Student: The target is a DNA breaking-rejoining protein, possibly just one domain of it: MRKITKTLLLSTLISATSFTIYAKNTEQKVNFLQSSPHTTLTGKFQGYDDVRYRVYAKKGQILKFDINSLGNLAYINIFAPGKKPGKDNALLIGSTIGFKGELTLPVDGDYIIQVYQMRNSARKNKTVKYTLDLELLSKVKQ

The starting binder is this nanobody: DVQLVESGGGLVQPGGSLRLSCAASESIPSNRAMAWYRQGPGEQRELVAVILNEYVKKYADSVKGRFTISRDNAKNMVYLLMSNLRPEDTAVYYCNRYRGGPWGQGTQVTVSS

Backbone model:
């Protein structure tokens, strides 16, 4: 049984410490200020859980990322609008590209950035704390 | 293992252009990142460009804006279009899987007046 509500948790109420059998994921919208193309996101997750960020962007913009975590356990995948982790192939595969990189965005819409750990560390139920730096840049001629 | 054969090198004047080709002996998985490297006289081999797909590419700072990596999975090909070539681009160029090996013979690019 899982509830996704304001986590404000009253420590006493939460005895939920014993409850979860399935991986959970959370999703947050990322906003870039018009004058600031950069944002830093921090978070944590455990085991097979993942954290998802939704980023609206336009075709031709460049999204740069740099993810850091102790032991290099955190990776990202990026999914095109309308595609979802666990159902669809990622547009950018962090385990292949590495912890920093960029992509040219193919279409307008909401992209999903999934932060996760590889199966080897996930099955050991490792807790991962990470910092994810994102930049969303206007089209630039190359 | 997939064999990779580089071609398209040659002698070119500064400011000129060349297109390098990398032919794979069999299909390259669409989720496998491919790369071009180069090794200049007396230098260590360095990464030039990486491609996962047409939207996900990386370039060394020294070539950004001048070189373009591309791939054609239907033809088992990886390309490097080099424009505005400079004498310091003179090197043997190698194609490989990103962070992979072993290395082929490469193709020589010489930029000289």

Tutor: The structures and all verdicts on binding come from computed predictions of the interface, not from measurements.

Student: Numbering sequentially along each chain, the first trial changes the binder by Asn31→Asp and Tyr55→Gln. What happens?

Tutor: Asn31 in CDR1 grazes the target's Ile93. Tyr55 in CDR2 rests against target Leu91 and Pro106, and its backbone hydrogen-bonds to that of Thr104. Computed binding drops sharply, with no reliable docking. Losing the aromatic ring may matter, but the two changes cannot be separated.

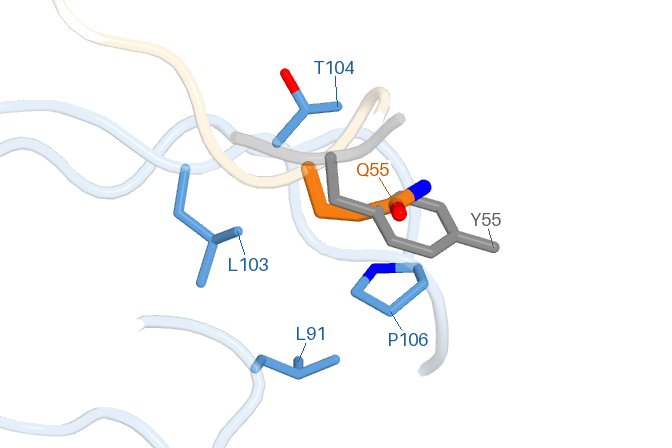
Tyr55→Gln near target Leu91, Thr104 and Pro106, with the old side chain gray, the new one orange and target residues blue. Only one of the repeated predictions is pictured each time, with dashes for its possible hydrogen bonds; the discussion ignores those that don't recur across predictions.

Student: From the starting sequence again, what about Leu52→Ile with Lys58→Thr?

Tutor: Both are in CDR2. Leu52 lies against the target's Ile93 and Ile97, while Lys58 brushes Ile97 and Lys100. This variant is expected to be a much weaker binder, and its placement is uncertain. Both replacements branch close to the backbone, which might fit poorly, though either could be responsible.

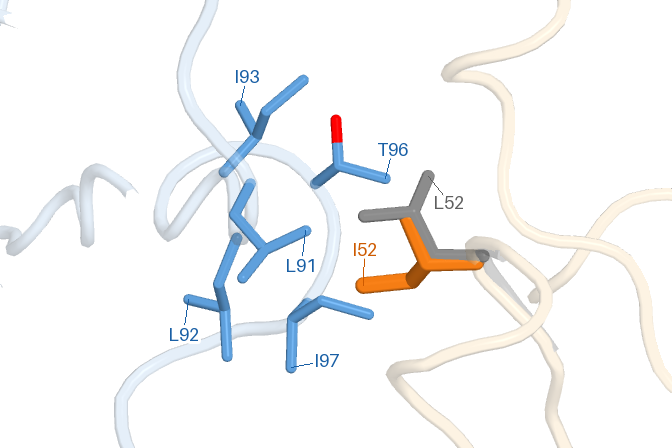
Leu52→Ile, overlaid on the earlier pose, near target Ile93 and Ile97.

Student: And Ser30→Asp with Leu52→Gln?

Tutor: Ser30 in CDR1 has no lasting contact, and Leu52 leans on those two target isoleucines. Computed binding goes up, making this the parent sequence. Gln52 keeps both contacts and adds a hydrogen bond to the target's Ile93 backbone. Asp30 stays out of the interface, so the glutamine's amide is the likelier cause, though it is not tested alone.

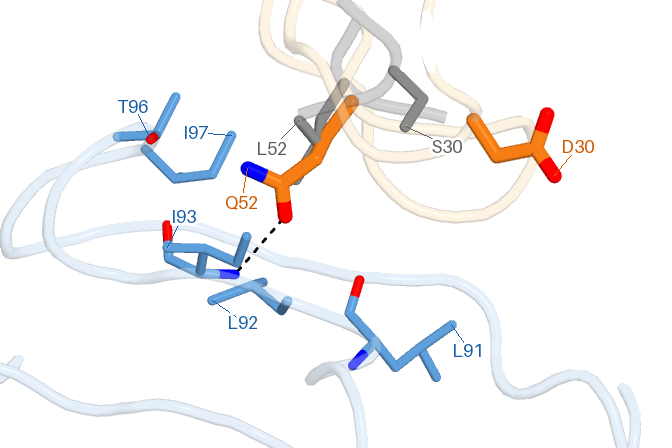
Leu52→Gln and Ser30→Asp, with target Leu91, Ile93 and Ile97.

Student: What does Asn53→Lys do?

Tutor: Asn53 in CDR2 hydrogen-bonds to the backbone of target Leu91, in a strand. With lysine, computed binding falls steeply and no dependable pose emerges. A long, charged side chain probably cannot reproduce the short amide's geometry.

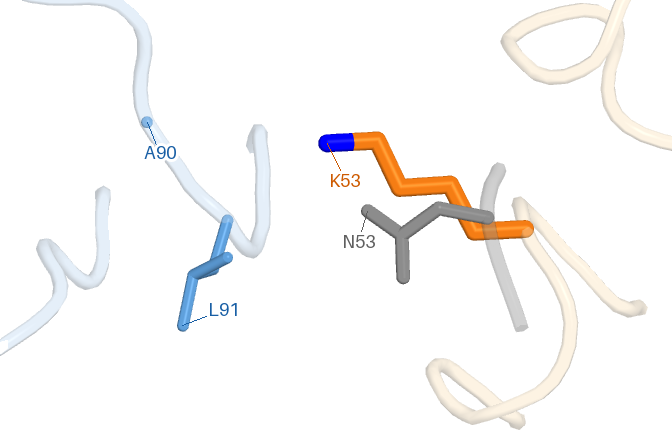
Asn53→Lys beside target Ala90 and Leu91.

Student: How about Ala33→Arg together with Val56→Leu?

Tutor: Ala33 in CDR1 only skims the target's Thr96. Val56 in CDR2 nestles among target Leu92, Ile97 and Leu103. A far weaker binder is expected, with no trustworthy arrangement of the complex. Both changes add bulk, so either might crowd the interface.

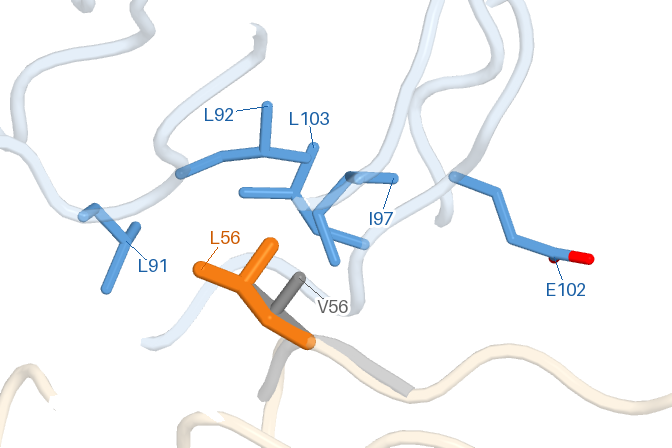
Val56→Leu, overlaid on the earlier pose, among target Leu92, Ile97 and Leu103.

Student: And Val56→Leu alone?

Tutor: That replaces the same valine in its hydrophobic patch and leaves Ala33 in place. Computed binding again goes far down, without reliable docking. Leucine is therefore enough to cause a large loss, and the effect of Arg33 remains unknown. The site seems to need valine's compact shape as well as its hydrophobicity.

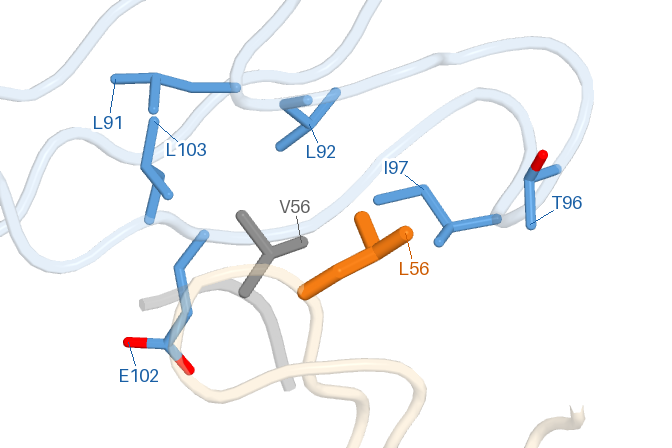
Val56→Leu with target Leu92, Ile97 and Leu103.

Student: What comes of Gln52→Trp?

Tutor: Gln52 bonds to the target's Ile93 backbone and lies against Ile93 and Ile97. The tryptophan variant is expected to be a much weaker binder, and it has no convincing pose. A space that accepts leucine or glutamine may be too narrow for a rigid double ring.

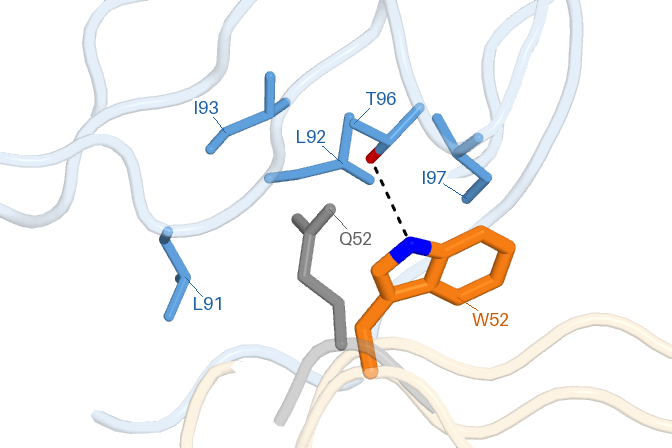
Gln52→Trp near target Leu91, Ile93 and Ile97.

Student: What about Tyr98→Arg, in CDR3?

Tutor: Tyr98 rests on Thr96, in a short target helix. Computed binding rises, and the parent sequence takes on this change. Arg98 still lies against Thr96 and now hydrogen-bonds to its backbone. The binder's Gln52 and Lys58 also gain bonds to the backbones of target Leu91 and Lys100, respectively. Replacing tyrosine may let the whole binder settle more closely.

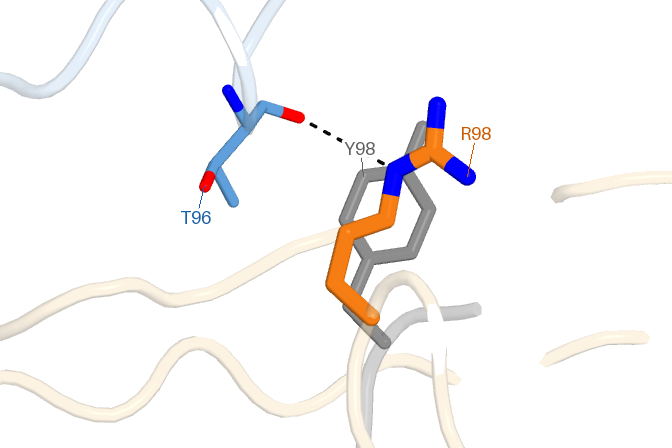
Tyr98→Arg beside target Thr96.

Student: Suppose we take Lys57→Thr and Lys58→Asn.

Tutor: In CDR2, Lys57 grazes the target's Glu102. Lys58 lies along target Ile97 and bonds to the backbones of Ile97 and Lys100. This pair is expected to give a weaker binder, so both lysines stay.

Yet Thr57 forms a backbone-to-backbone hydrogen bond with Glu102, and Asn58 keeps the old bonds while adding contact with Lys100 and Gly101. Binder Val50 meets Ile97, and binder Asp61 forms a salt bridge with Lys100. The binder's Lys64 also approaches Lys100, which could be repulsive, but the contacts do not clearly explain the decline.

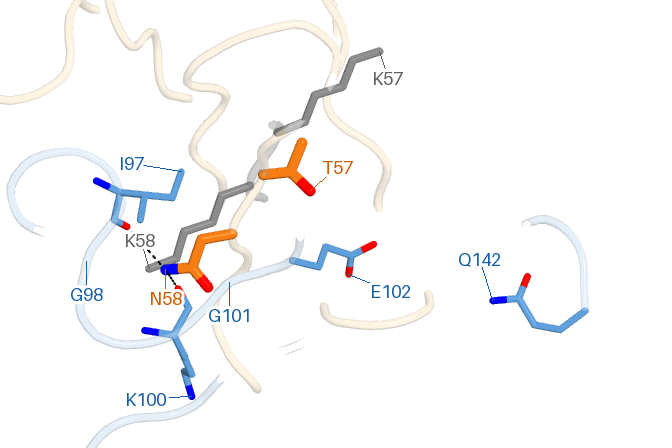
Lys57→Thr and Lys58→Asn near target Ile97, Lys100, Gly101 and Glu102.

Student: How does Asn53→Trp fare?

Tutor: It replaces the asparagine bonded to the target's Leu91 backbone. Computed binding goes down heavily, and the docking is unreliable. Tryptophan and lysine differ chemically but are both larger than asparagine, suggesting a need for a small, precisely placed hydrogen-bonding group.

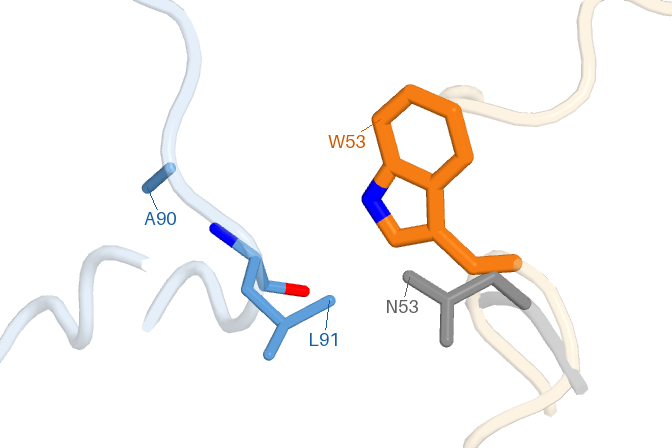
Asn53→Trp, overlaid on the earlier pose, beside target Ala90 and Leu91.

Student: What about Arg32→Ser, Lys57→Arg and Lys58→Arg together?

Tutor: Arg32 in CDR1 has no steady partner. Lys57 still brushes target Glu102, and Lys58 holds the backbones of Ile97 and Lys100. The result is expected to be a stronger binder and becomes the parent sequence.

Ser32 makes no steady contact either. Arg57 pairs backbone to backbone with Glu102, while Arg58 keeps the Ile97 bond and lies against Ile97 and Lys100, losing the bond to the latter. Binder Val50 and Gln52 gain contact with target Ile97 and Leu92, respectively, and Val56 loses Leu103. Thr57 made the same backbone pairing, so that alone cannot explain the gain. Long, positive side chains may suit this stretch near Glu102, but no single change can take the credit.

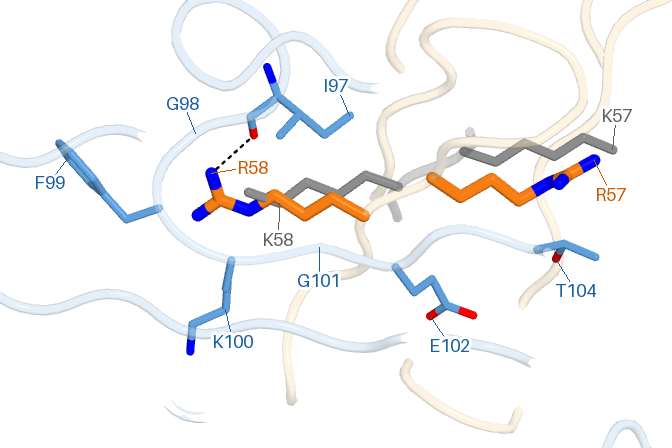
Lys57→Arg and Lys58→Arg along target Ile97, Lys100 and Glu102.

Student: And Arg98→His?

Tutor: Arg98 hydrogen-bonds to the target's Thr96 backbone. With histidine, computed binding goes up, and this change joins the parent sequence. His98 only grazes Thr96, so that hydrogen bond appears dispensable. The contacts do not explain why histidine is preferred.

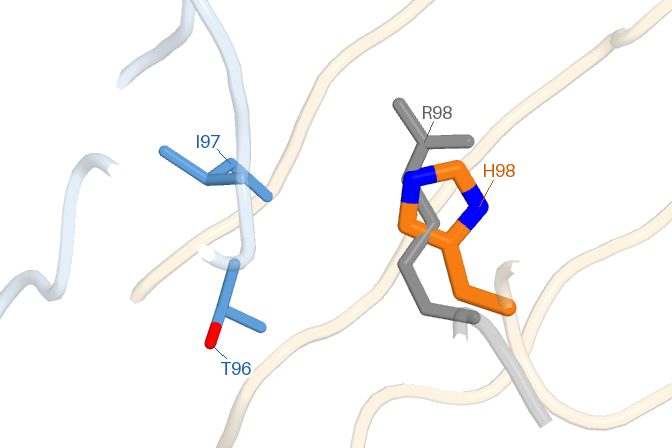
Arg98→His near target Thr96 and Ile97.

Student: What happens with Val56→His?

Tutor: Val56 now sits against the target's Leu92 and Ile97. Expect a far weaker binder, with no credible pose. Histidine is both larger and more polar than valine, and the leucine result suggests that size alone could be enough.

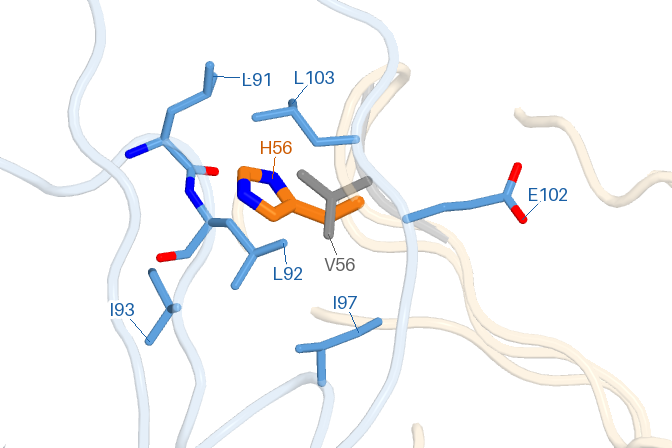
Val56→His, overlaid on the earlier pose, near target Leu92, Ile97 and Leu103.

Student: How about Val50→Met?

Tutor: Val50 in CDR2 touches the target's Ile97. Computed binding goes down, so valine stays. Met50 reaches Thr96 as well as Ile97, but binder Arg58 loses contact with target Lys100, and binder Arg99 loses a hydrogen bond to the target's Ser95 backbone. The longer side chain may nudge the helix away from other partners.

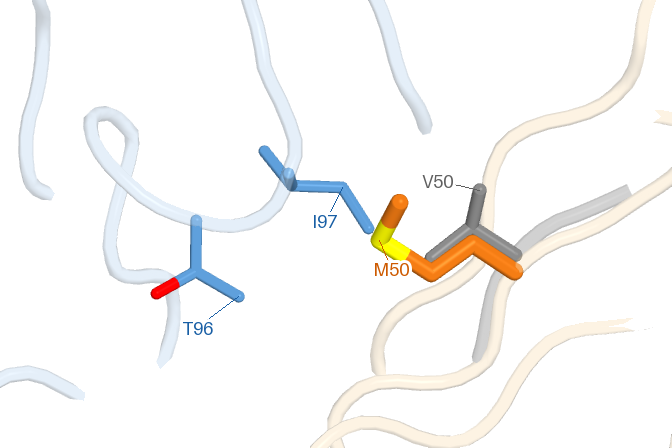
Val50→Met against target Thr96 and Ile97.

Student: And Tyr55→Leu, Val56→Pro and Arg58→Tyr?

Tutor: Tyr55 pairs with the target's Thr104 backbone and rests on Pro106. Val56 contacts Leu92 and Ile97, and Arg58 bonds to Ile97 while lying against it and Lys100. Computed binding plunges, leaving no reliable complex. Proline could distort this backbone-paired stretch, but the other changes also remove interface side chains, so the cause is unresolved.

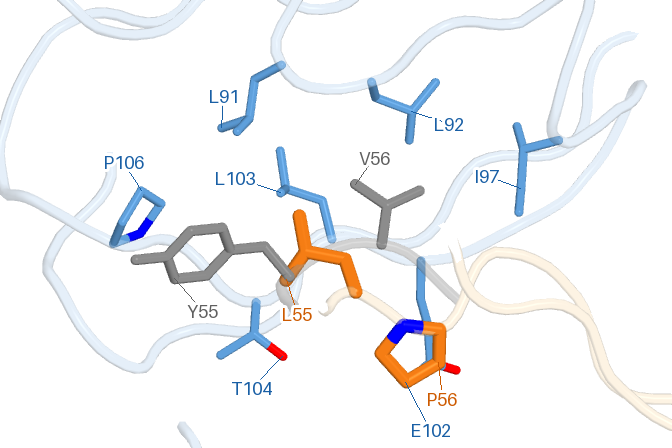
Tyr55→Leu and Val56→Pro, overlaid on the earlier pose, near target Leu92, Ile97, Thr104 and Pro106.

Student: Which design is best overall?

Tutor: The one carrying Ser30→Asp, Arg32→Ser, Leu52→Gln, Lys57→Arg, Lys58→Arg and Tyr98→His. It has a confidently predicted interface and is expected to be a much stronger binder than the starting nanobody.

Its sequence is: DVQLVESGGGLVQPGGSLRLSCAASESIPDNSAMAWYRQGPGEQRELVAVIQNEYVRRYADSVKGRFTISRDNAKNMVYLLMSNLRPEDTAVYYCNRHRGGPWGQGTQVTVSS

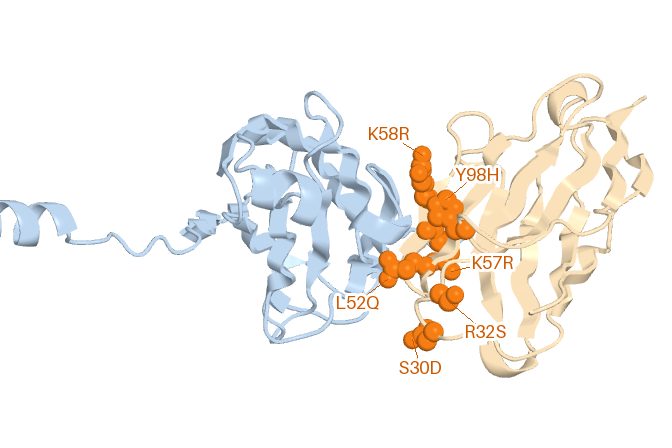
The whole final complex, with the target pale blue, the binder pale orange and side chains that differ from the start as orange spheres.

Student: So what does this target want from a binder?

Tutor: The predictions favor a closely fitting CDR2 that covers the target's Leu92, Ile93 and Ile97 and bonds to exposed backbone. That means compact valines at binder positions 50 and 56, a slender glutamine at 52 reaching the Leu91 and Ile93 backbones, and a short asparagine at 53 bonding to Leu91.

Binder Tyr55 and Arg57 pair with the target strand at Thr104 and Glu102, and Arg58 holds Ile97. Tyrosine at 55 and long, positive residues at 57 and 58 look preferable, though these positions change only in combination. Support comes from binder Tyr59 against Glu102, framework Asp61 in a salt bridge with Lys100, and Arg99 bonded to the Ser95 backbone. At binder position 98, histidine is favored over arginine, and arginine over tyrosine.

Above all, the predictions argue against extra bulk: methionine at 50, tryptophan at 52, lysine or tryptophan at 53, and leucine or histidine at 56.